# Antibody variants against an aspartyl/asparaginyl beta-hydroxylase domain

The target was an aspartyl/asparaginyl beta-hydroxylase domain-containing protein from Alphaproteobacteria.

Target sequence: MDIGVPIRPLGEVDAKPLIDKVKSLDAEVWNSCDLRQKAYDVHSDTKSIVLLFARGWPNVRVEQYPGWPHLAREAVPLMADIIKKHYTDGGSIIRAMVANLVKGGTISEHYDAAPSFKYGHRIHVPLQTNDKVRFLIEGKRHIMKVGEAYEINNLKDHAVYNEGDEDRYHLVFDYVPPEVA

Starting antibody Fv, with heavy chain (HC) and light chain (LC) each numbered sequentially: VH: EVQLVQSGAEVKKPGASVKVSCKASGYTLTDEWMHWVRQAPGQGLEWIGGIDPKDGDTKYRQKFQGRVTMTADTSTSTVYMELSSLRSEDTAVYYCARQEEDYTEWSEINAINVWGQGTLVTVSS VL: DVQVTQSPSSLSASVGDRVTITCRSSQSSSEKNEPGSISWYLHKPGKAPQLLIYEEKRRASGVPDRFSGSGSGTDFTLTISSLQPEDFATYYCMQNVLYPFTFGQGTKVEIK

Predicted structure:
């Protein structure tokens, strides 16, 4: 959604349970839970554990993906608390994933233009990051901190460079409020 | 490589039915909606409808409601479109076309991007 | 239903010319400022339609960079910066925001 600013801080969140759970997952879970995009994935620098995915626009159906049984217990309360505090309740989480931008990895400059991004809020919760991650929105760097939540203006050009020596994990989810649906 | 291969040309009389097949390869059929589009001679492209092969959910353009049926056979990776009560104005090339969707942090697409080769259906008295 | 109106219906051009085709979508929603999403297709007789541009501005994989999309709101444009011999075809815009999906009536690009 175009929120009129590059990024909106949503304040502190209790991410510790999800952080601990994500760090406890072995490589097999990461390899088996990146299922939807395996056939089309040319981005070797990134992996995701997909919990919820919605497709078939404009006749959208939200589906639980293989990441759901691994992370939902920790992720759902976190997302619900953010929604209750900052948005009109009674909408839908149409996508949810834990995204890993591996050390040295890059997400090239792009903007999100699919119709559902124009109606939904894209929210990030950093789970692991470092001071050499450059998250750029309209070419300007924005610093995101572990244990805080942010809504990004994903309709604007953005890029992410992980120039650090650790993997970067974010919870990323899309929320569509009931007045938009 | 994603490919859609359609059944061959058909010649039908008015009042008959036609069933066109679309065999998918290079992806999992149940991951994406499949759409049907036609072009009558001298006319533009016209969307007929679509199907979600995962559960058989369908959406049809109003003018085809009651005459069109779309089905999927996941065991053969094939989608079908059946058009009944054929008229001469149903003479057209019929295409299946796959909708691709991806909404990860690094990849974003919503497009009808892969098309079958087309099936000519001729309705003549 | 969302109406999609394309202009011109035909044009004549030479190899190397810059070609511009316009597409305007109607609003069918009760909500003001409904987001638009326009795709552009190239279609030749006896061939399947080919996606050129999706989501207003995004070039499809393998499409040459002479093809570009622009626009906002309800007004959209396909531009061919330097027309090539293989670009003589009929071009369609399409909206895929709301069912039924609707195409423009087409623009035939002919050799001068």
């Amino acid at each position: 959604m175009d929120i009129g600013v590059p990024i909106r801080p949503l304040g502190e969140v209790d991410a510790k349970p999800l952080i601990d759970k994500v760090k406890s997952l072995d490589a097999e879970v990461w390899n088996s839970c990146d299922l939807r995009q395996k056939a089309y994935d040319v981005h070797s620098d990134t992996k995701s554990i997909v919990l919820l995915f919605a497709r078939g626009w404009p006749n959208v159906r939200v589906e639980q993906y293989p990441g759901w049984p691994h992370l939902a217990r920790e992720a759902v309360p976190l997302m619900a608390d953010i929604i209750k505090k900052h948005y009109t309740d009674g909408g839908s989480i149409i996508r949810a994933m834990v995204a890993n931008l591996v050390k040295g990895g890059t997400i090239s400059e792009h903007y999100d233009a699919a119709p559902s991004f124009k109606y939904g809020h894209r929210i990030h919760v950093p789970l692991q990051t470092n001071d050499k991650v450059r998250f750029l929105i309209e070419g300007k760097r924005h610093i995101m901190k572990v244990g805080e939540a942010y809504e990004i203006n994903n309709l604007k050009d953005h890029a992410v460079y992980n120039e650090g020596d650790e993997d970067r994990y974010h919870l990323v989810f899309d929320y569509v409020p009931p007045e938009v649906a | 490589e994603v490919q859609l291969v359609q059944s061959g040309a058909e010649v039908k009389k008015p009042g008959a039915s036609v069933k066109v097949s679309c065999k998918a390869s290079g992806y999992t059929l149940t991951d994406e909606w499949m759409h049907w589009v036609r072009q009558a001679p001298g006319q533009g492209l016209e969307w007929i409808g679509g199907i979600d092969p995962k559960d058989g959910d369908t959406k049809y353009r109003q003018k085809f409601q009651g005459r069109v049926t779309m089905t999927a056979d996941t065991s053969t990776s094939t989608v079908y479109m059946e058009l009944s009560s054929l008229r001469s104005e149903d003479t057209a090339v019929y295409y299946c076309a796959r909708q691709e969707e991806d909404y990860t942090e690094w990849s974003e697409i919503n497009a009808i991007n892969v098309w079958g080769q087309g099936t000519l259906v001729t309705v003549s008295s | 239903d969302v109406q999609v109106t394309q202009s011109p219906s035909s044009l004549s051009a030479s190899v190397g010319d810059r070609v511009t085709i316009t597409c305007r979508s109607s609003q069918s929603s009760s909500e003001k400022n409904e987001p638009g999403s326009i795709s552009w297709y190239l279609h030749k007789p006896g061939k399947a339609p080919q996606l050129l541009i999706y989501e207003e501005k995004r070039r499809a994989s393998g499409v040459p960079d002479r093809f570009s999309g622009s626009g906002s709101g309800t007004d959209f444009t396909l531009t061919i910066s330097s027309l090539q011999p293989e670009d003589f075809a009929t071009y369609y815009c399409m909206q895929n925001v709301l069912y039924p999906f609707t195409f423009g009536q087409g623009t035939k690009v002919e050799i001068k």

All structures and outcomes described here came from computation, and none was measured in the laboratory.

## CDR-L3 and the heavy-chain loops

The first variant changed LC Val97 to Pro in CDR-L3 and ranked far below the starting design, which remained the current lead. The valine's backbone had hydrogen-bonded to target Trp57, and the variant could not be placed reliably on the target. Proline lacks an amide hydrogen and restricts backbone geometry, either of which may have disrupted that bond.

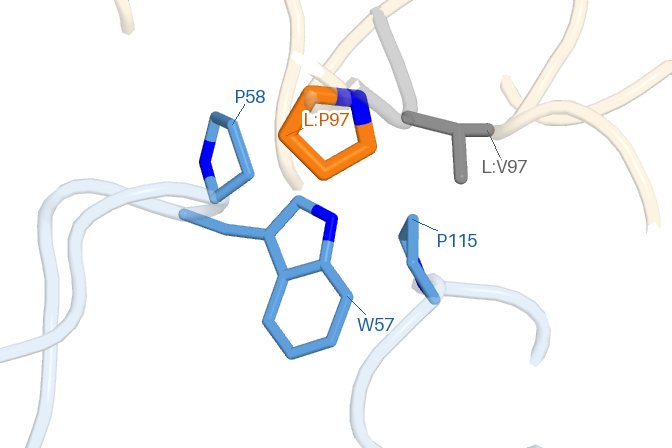
LC Val97 to Pro, overlaid on the earlier pose, with the old side chain gray, the new one orange and target Trp57, Pro58 and Pro115 blue. In every panel, a dashed line is a polar contact in that particular model; a bond that most other predictions lack is treated as absent in the text.

Combining HC Asp31 to Gln, Asp52 to Gln, Glu105 to Leu and Ser107 to Ile was predicted to impair binding. In the current lead, target Arg55 made a hydrogen bond with the HC Asp31 backbone and a salt bridge with HC Asp52. HC Glu105 paired with target Arg168, while HC Ser107 had no consistent partner. Removing acids that faced arginines was a plausible cost, but the new pose was uncertain and no edit could be blamed individually.

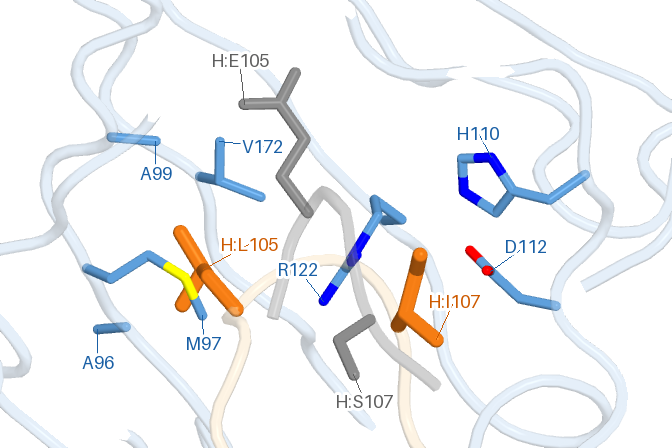
HC Glu105 to Leu and Ser107 to Ile, overlaid on the earlier pose near target Met97, Ala99, His110 and Arg122.

HC Glu100 to Met, in CDR-H3, was predicted to be severely damaging. The glutamate had only grazed target Tyr40, and the variant gave no dependable binding geometry. So faint a contact did not explain the loss.

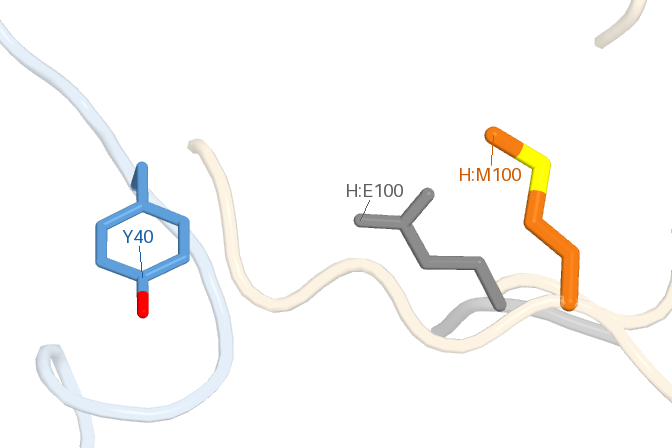
HC Glu100 to Met beside target Tyr40.

With LC Phe101 to Tyr, in CDR-L3, the design was predicted to bind more weakly. Phenylalanine had rested against target Pro58, whereas tyrosine hydrogen-bonded to the backbone of target Trp57. HC Gln99 and Glu101 both lost their bonds to that backbone, suggesting that the added hydroxyl competed with an existing network while giving up nonpolar packing.

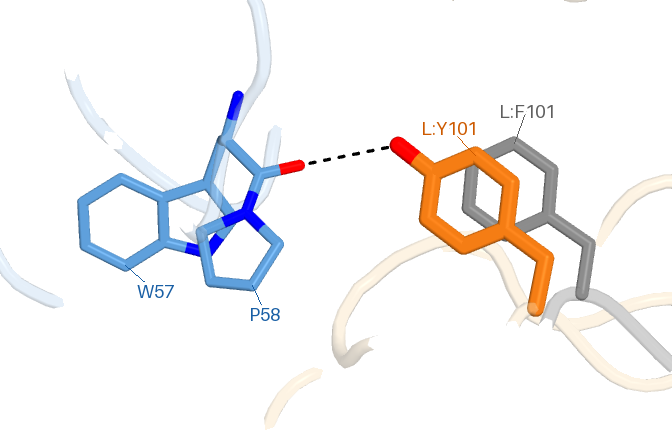
LC Phe101 to Tyr with target Trp57 and Pro58.

## CDR-H3 and the light-chain loops

LC Arg58 to Pro, in CDR-L2, was predicted to be tolerated, ranking about level with the current lead, and was not kept. The arginine's hydrogen bond to the backbone of target Tyr111 disappeared, and proline made no lasting contact. Other contacts shifted too, and new backbone bonds from HC Glu105 to target Arg122 and from HC Trp106 to target His110 may have offset the losses.

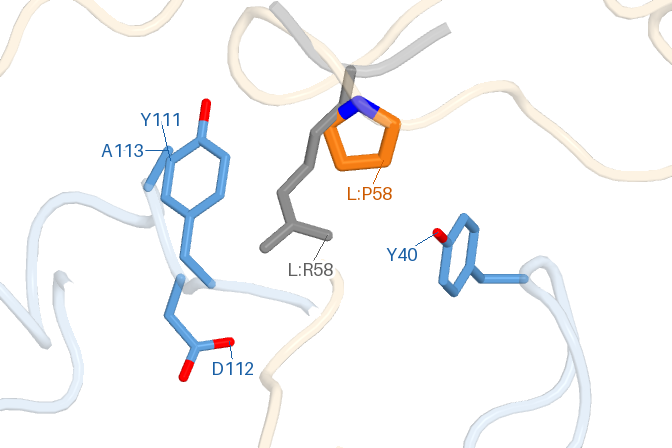
LC Arg58 to Pro near target Tyr111, Asp112 and Ala113.

A variant carrying HC Glu101 to Thr, HC Tyr103 to Phe, LC Pro35 to Gly and LC Ser37 to Arg ranked much lower. HC Glu101 had bonded to the backbone of target Gly56 and Trp57, and HC Tyr103 had nestled among target Phe53, Arg95, Ala114 and Phe117. In CDR-L1, Pro35 had leaned on target Lys118, with Ser37 just reaching target Pro115. Threonine may have been too short to replace the glutamate's bonds, but no trustworthy pose emerged and the edits could not be separated.

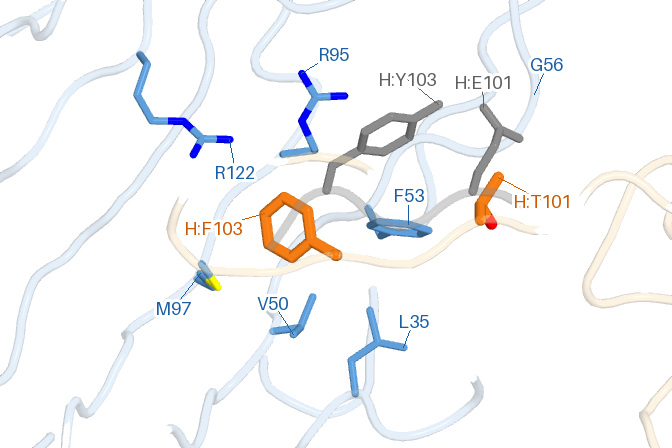
HC Tyr103 to Phe and Glu101 to Thr among target Phe53, Gly56, Arg95 and Arg122.

HC Glu108 to Asp, in CDR-H3, was predicted to improve binding, and this variant became the current lead. Aspartate kept the hydrogen bonds to the backbone of target Ala113 and Ala114 and the packing against target Phe117. It now packed against target Asp112 instead of Ala114, so the nearby like charge remained. The shorter side chain probably fitted the space better while still presenting a carboxylate to the backbone.

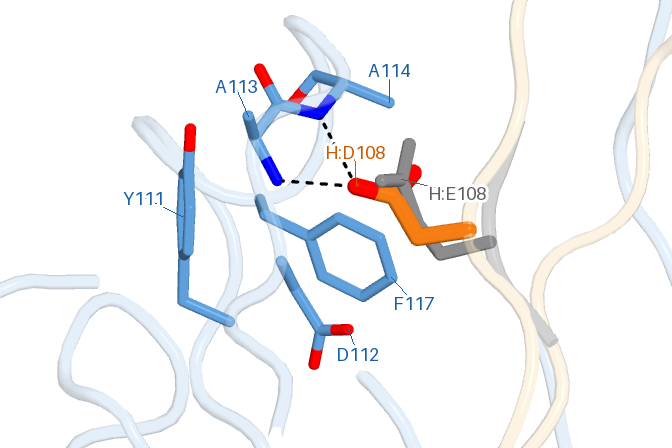
HC Glu108 to Asp with target Asp112, Ala113, Ala114 and Phe117.

Changing LC Asn96 to Leu, in CDR-L3, was predicted to destabilize the complex. Asparagine had only brushed target Trp57, and leucine gained a backbone hydrogen bond to it. However, HC Asp57 and Lys59 lost their contacts with target Asn59, and LC Glu55 no longer packed against target Ala113. The cost therefore seemed indirect, perhaps arising from shifts in neighboring loops.

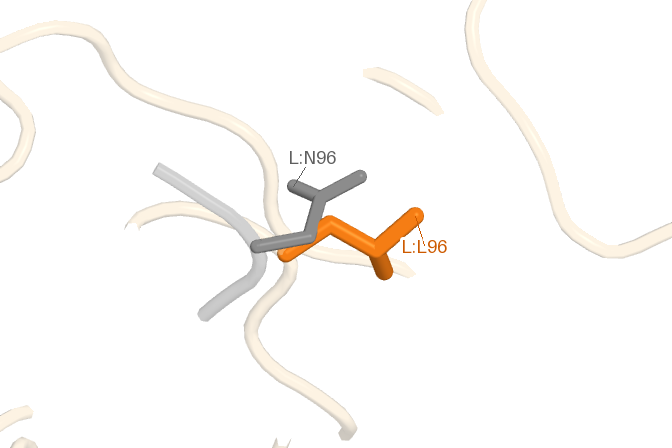
LC Asn96 to Leu, with no target residue near enough to draw.

Together, LC Gly36 to Ala, Arg58 to Lys, Leu98 to His and Phe101 to Leu were predicted to be advantageous, and all were carried into the current lead. LC Ala36 made a backbone hydrogen bond to target Lys118, which glycine had not held steadily in the preceding lead. LC Lys58 kept the bond to the backbone of target Tyr111 and added packing against that residue. At target Pro58, LC Leu101 preserved the packing and LC His98 stayed marginal. A closer fit around target Tyr111 and Lys118 may have helped, although no edit was tested alone.

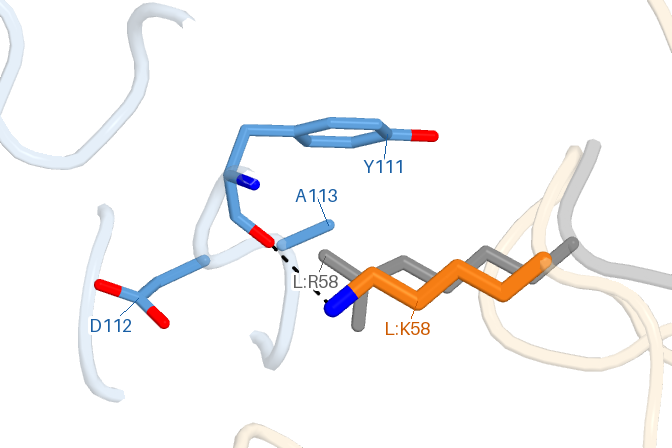
LC Arg58 to Lys beside target Tyr111, Asp112 and Ala113.

HC Asp108 to Met was predicted to impair binding greatly. Methionine lay against target Val42 and His43, abandoning the aspartate's packing and its bonds to the backbone of target Ala113 and Ala114. The like-charge pairing with target Asp112 was gone, but those hydrogen bonds apparently mattered more than any repulsion relieved.

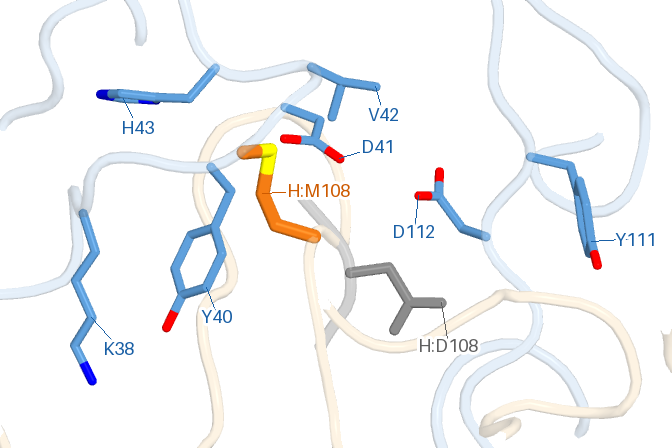
HC Asp108 to Met with target Val42, His43, Tyr111 and Asp112.

The variant with LC Glu55 to Phe, in CDR-L2, ranked lower. The ring retained packing against target Ala113 and Ala114 and reached Pro115, but it could not replace the glutamate's hydrogen bond to the Ala114 backbone. Some HC contacts also disappeared. Extra nonpolar contact seemed a poor exchange for that bond.

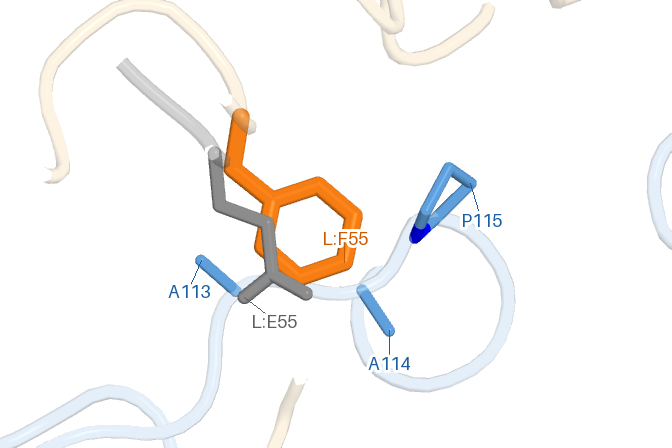
LC Glu55 to Phe against target Ala113, Ala114 and Pro115.

HC Trp106 to Met, Asp108 to Glu and Ala111 to Leu, joined by LC Pro35 to Tyr, were predicted to destabilize the complex strongly. HC Trp106 had covered target His43, Thr46, Lys47, Ser48 and Ile107; methionine kept only Ile107 of these and turned toward target His110, His158 and Val160. HC Glu108 lacked the aspartate's hydrogen bonds, HC Leu111 scarcely met target Tyr40, and LC Tyr35 gave up target Pro115. Losing the broad indole surface was one plausible cause. Glutamate at HC 108 had made those bonds in the starting design, so their absence probably reflected the surrounding edits.

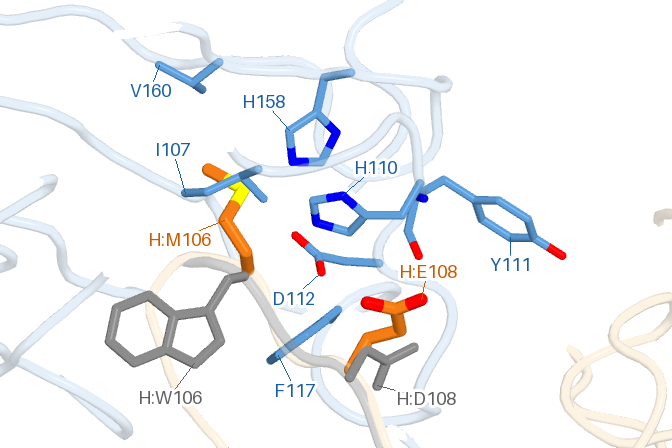
HC Trp106 to Met and Asp108 to Glu among target Ile107, His110, Asp112, Phe117 and His158.

## Around the target's Arg55 to Glu63 segment

HC Asp31 to Lys, in CDR-H1, was predicted to be damaging. Lysine kept the backbone bond to target Arg55 and packed against it instead of target Arg36. That arginine also lost its salt bridge with HC Glu32 and its bond to the HC Glu101 backbone. A positive charge probably sat poorly near these target arginines.

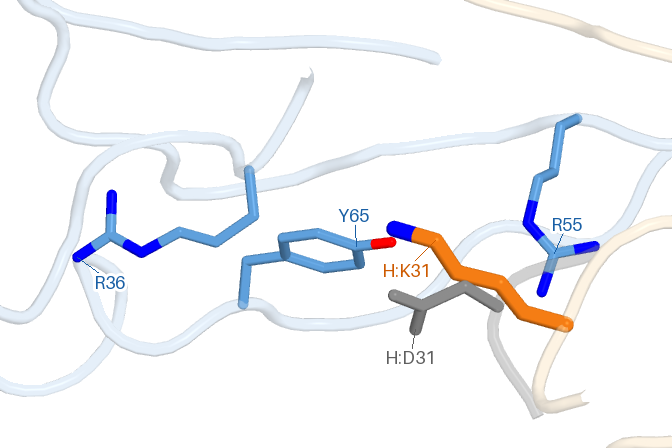
HC Asp31 to Lys near target Arg36, Arg55 and Tyr65.

With HC Asp55 to Lys, in CDR-H2, the antibody was predicted to bind far more weakly. Aspartate had formed a salt bridge with target Arg61. The variant's placement was unresolved, but the charge reversal likely turned attraction into repulsion.

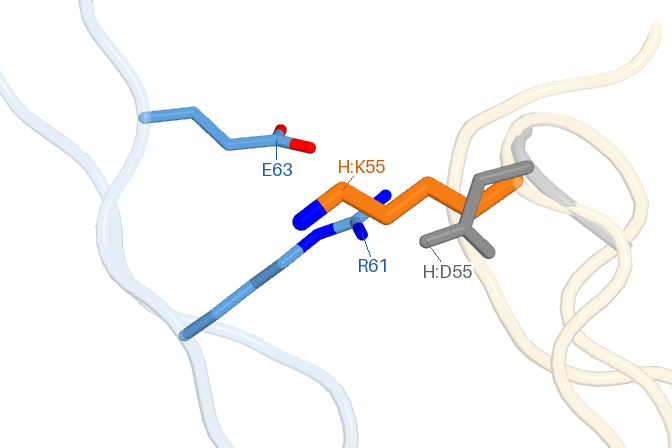
HC Asp55 to Lys, overlaid on the earlier pose beside target Arg61 and Glu63.

The variant with LC His98 to Arg, in CDR-L3, ranked higher and became the current lead. Both residues made only glancing contact with target Pro58, and some interactions elsewhere were lost, including the salt bridge between HC Glu32 and target Arg36. The contacts did not account for the gain.

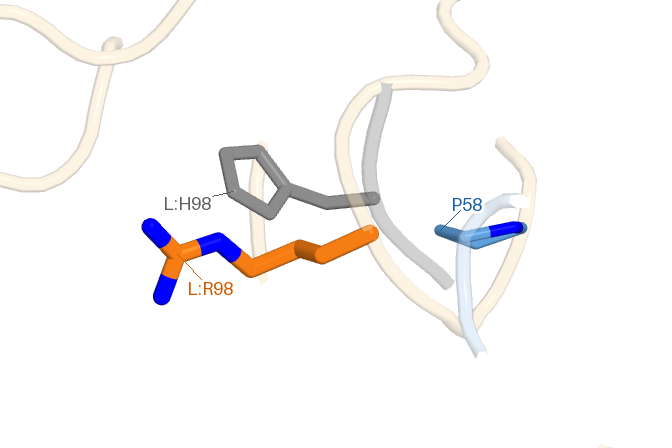
LC His98 to Arg beside target Pro58.

The combination of HC Thr28 to Tyr, Asp52 to Trp, Lys59 to Leu and Trp106 to Val was predicted to be highly damaging. Neither residue at HC 28 engaged the target steadily. HC Trp52 replaced salt bridges to target Arg55 and Arg61 with packing, and HC Leu59 largely withdrew from target Asn59. HC Val106 still reached target Ile107 but no longer Thr46, Lys47 or Ser48. Lost charge pairing and lost bulk could both have contributed.

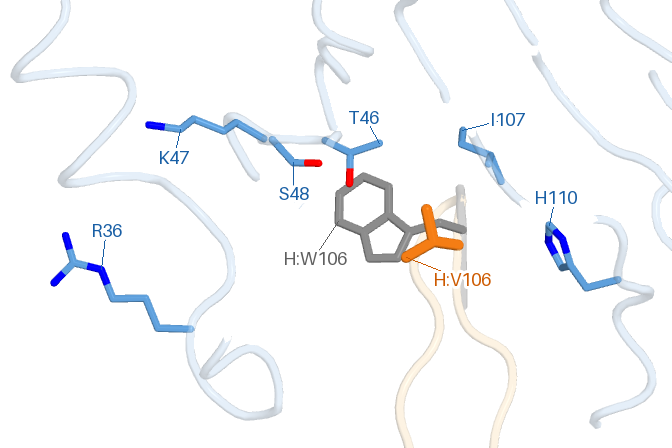
HC Trp106 to Val with target Thr46, Lys47, Ser48 and Ile107.

LC Asn96 to Gly was predicted to impair binding severely. In the current lead, the asparagine's backbone hydrogen-bonded to target Trp57; with glycine, no convincing complex was obtained. Glycine may have loosened the loop, and since leucine also ranked lower, the asparagine side chain possibly helped shape CDR-L3.

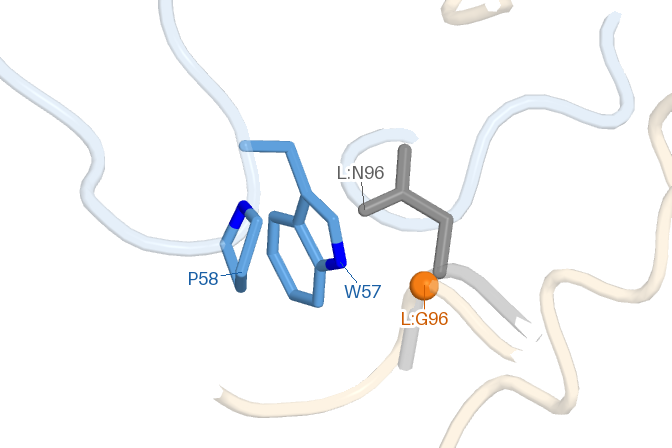
LC Asn96 to Gly near target Trp57 and Pro58.

## The whole interface

The best design overall carried HC Glu108 to Asp with LC Gly36 to Ala, Arg58 to Lys, Leu98 to Arg (by way of His) and Phe101 to Leu. It ranked far higher than the start, and its interface was predicted with confidence.

Final sequence: VH: EVQLVQSGAEVKKPGASVKVSCKASGYTLTDEWMHWVRQAPGQGLEWIGGIDPKDGDTKYRQKFQGRVTMTADTSTSTVYMELSSLRSEDTAVYYCARQEEDYTEWSDINAINVWGQGTLVTVSS VL: DVQVTQSPSSLSASVGDRVTITCRSSQSSSEKNEPASISWYLHKPGKAPQLLIYEEKKRASGVPDRFSGSGSGTDFTLTISSLQPEDFATYYCMQNVRYPLTFGQGTKVEIK

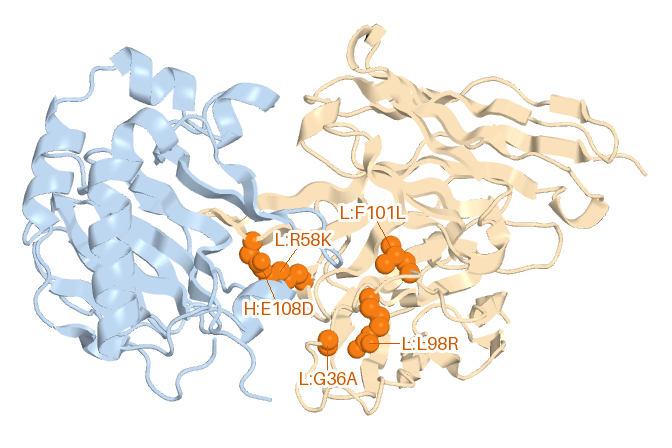
The final complex, with the target pale blue, the binder pale orange and side chains that differ from the start as orange spheres.

The predictions favored acidic side chains facing the target's arginines: HC Asp55 at target Arg61 most clearly and, on evidence from combined edits, HC Asp52 at target Arg55 and Arg61 and HC Glu105 at target Arg168. They also favored carboxylates that bonded to the target's backbone, namely the short HC Asp108, LC Glu55 and probably HC Glu101.

Broad packing came from the aromatic HC Tyr103 and Trp106, although neither was edited alone. Target Pro58 suited a nonpolar partner at LC 101, either Leu or Phe. Arginine was preferred over histidine at LC 98 for no evident reason, while LC 58 accepted quite different residues.

The predictions argued against lysine at HC 31 or 55, hydrophobic replacements for the acids at HC 108 and LC 55, proline at LC 97 and tyrosine at LC 101. They also favored keeping HC Glu100 and LC Asn96, whose side chains mattered more than their sparse target contacts suggested.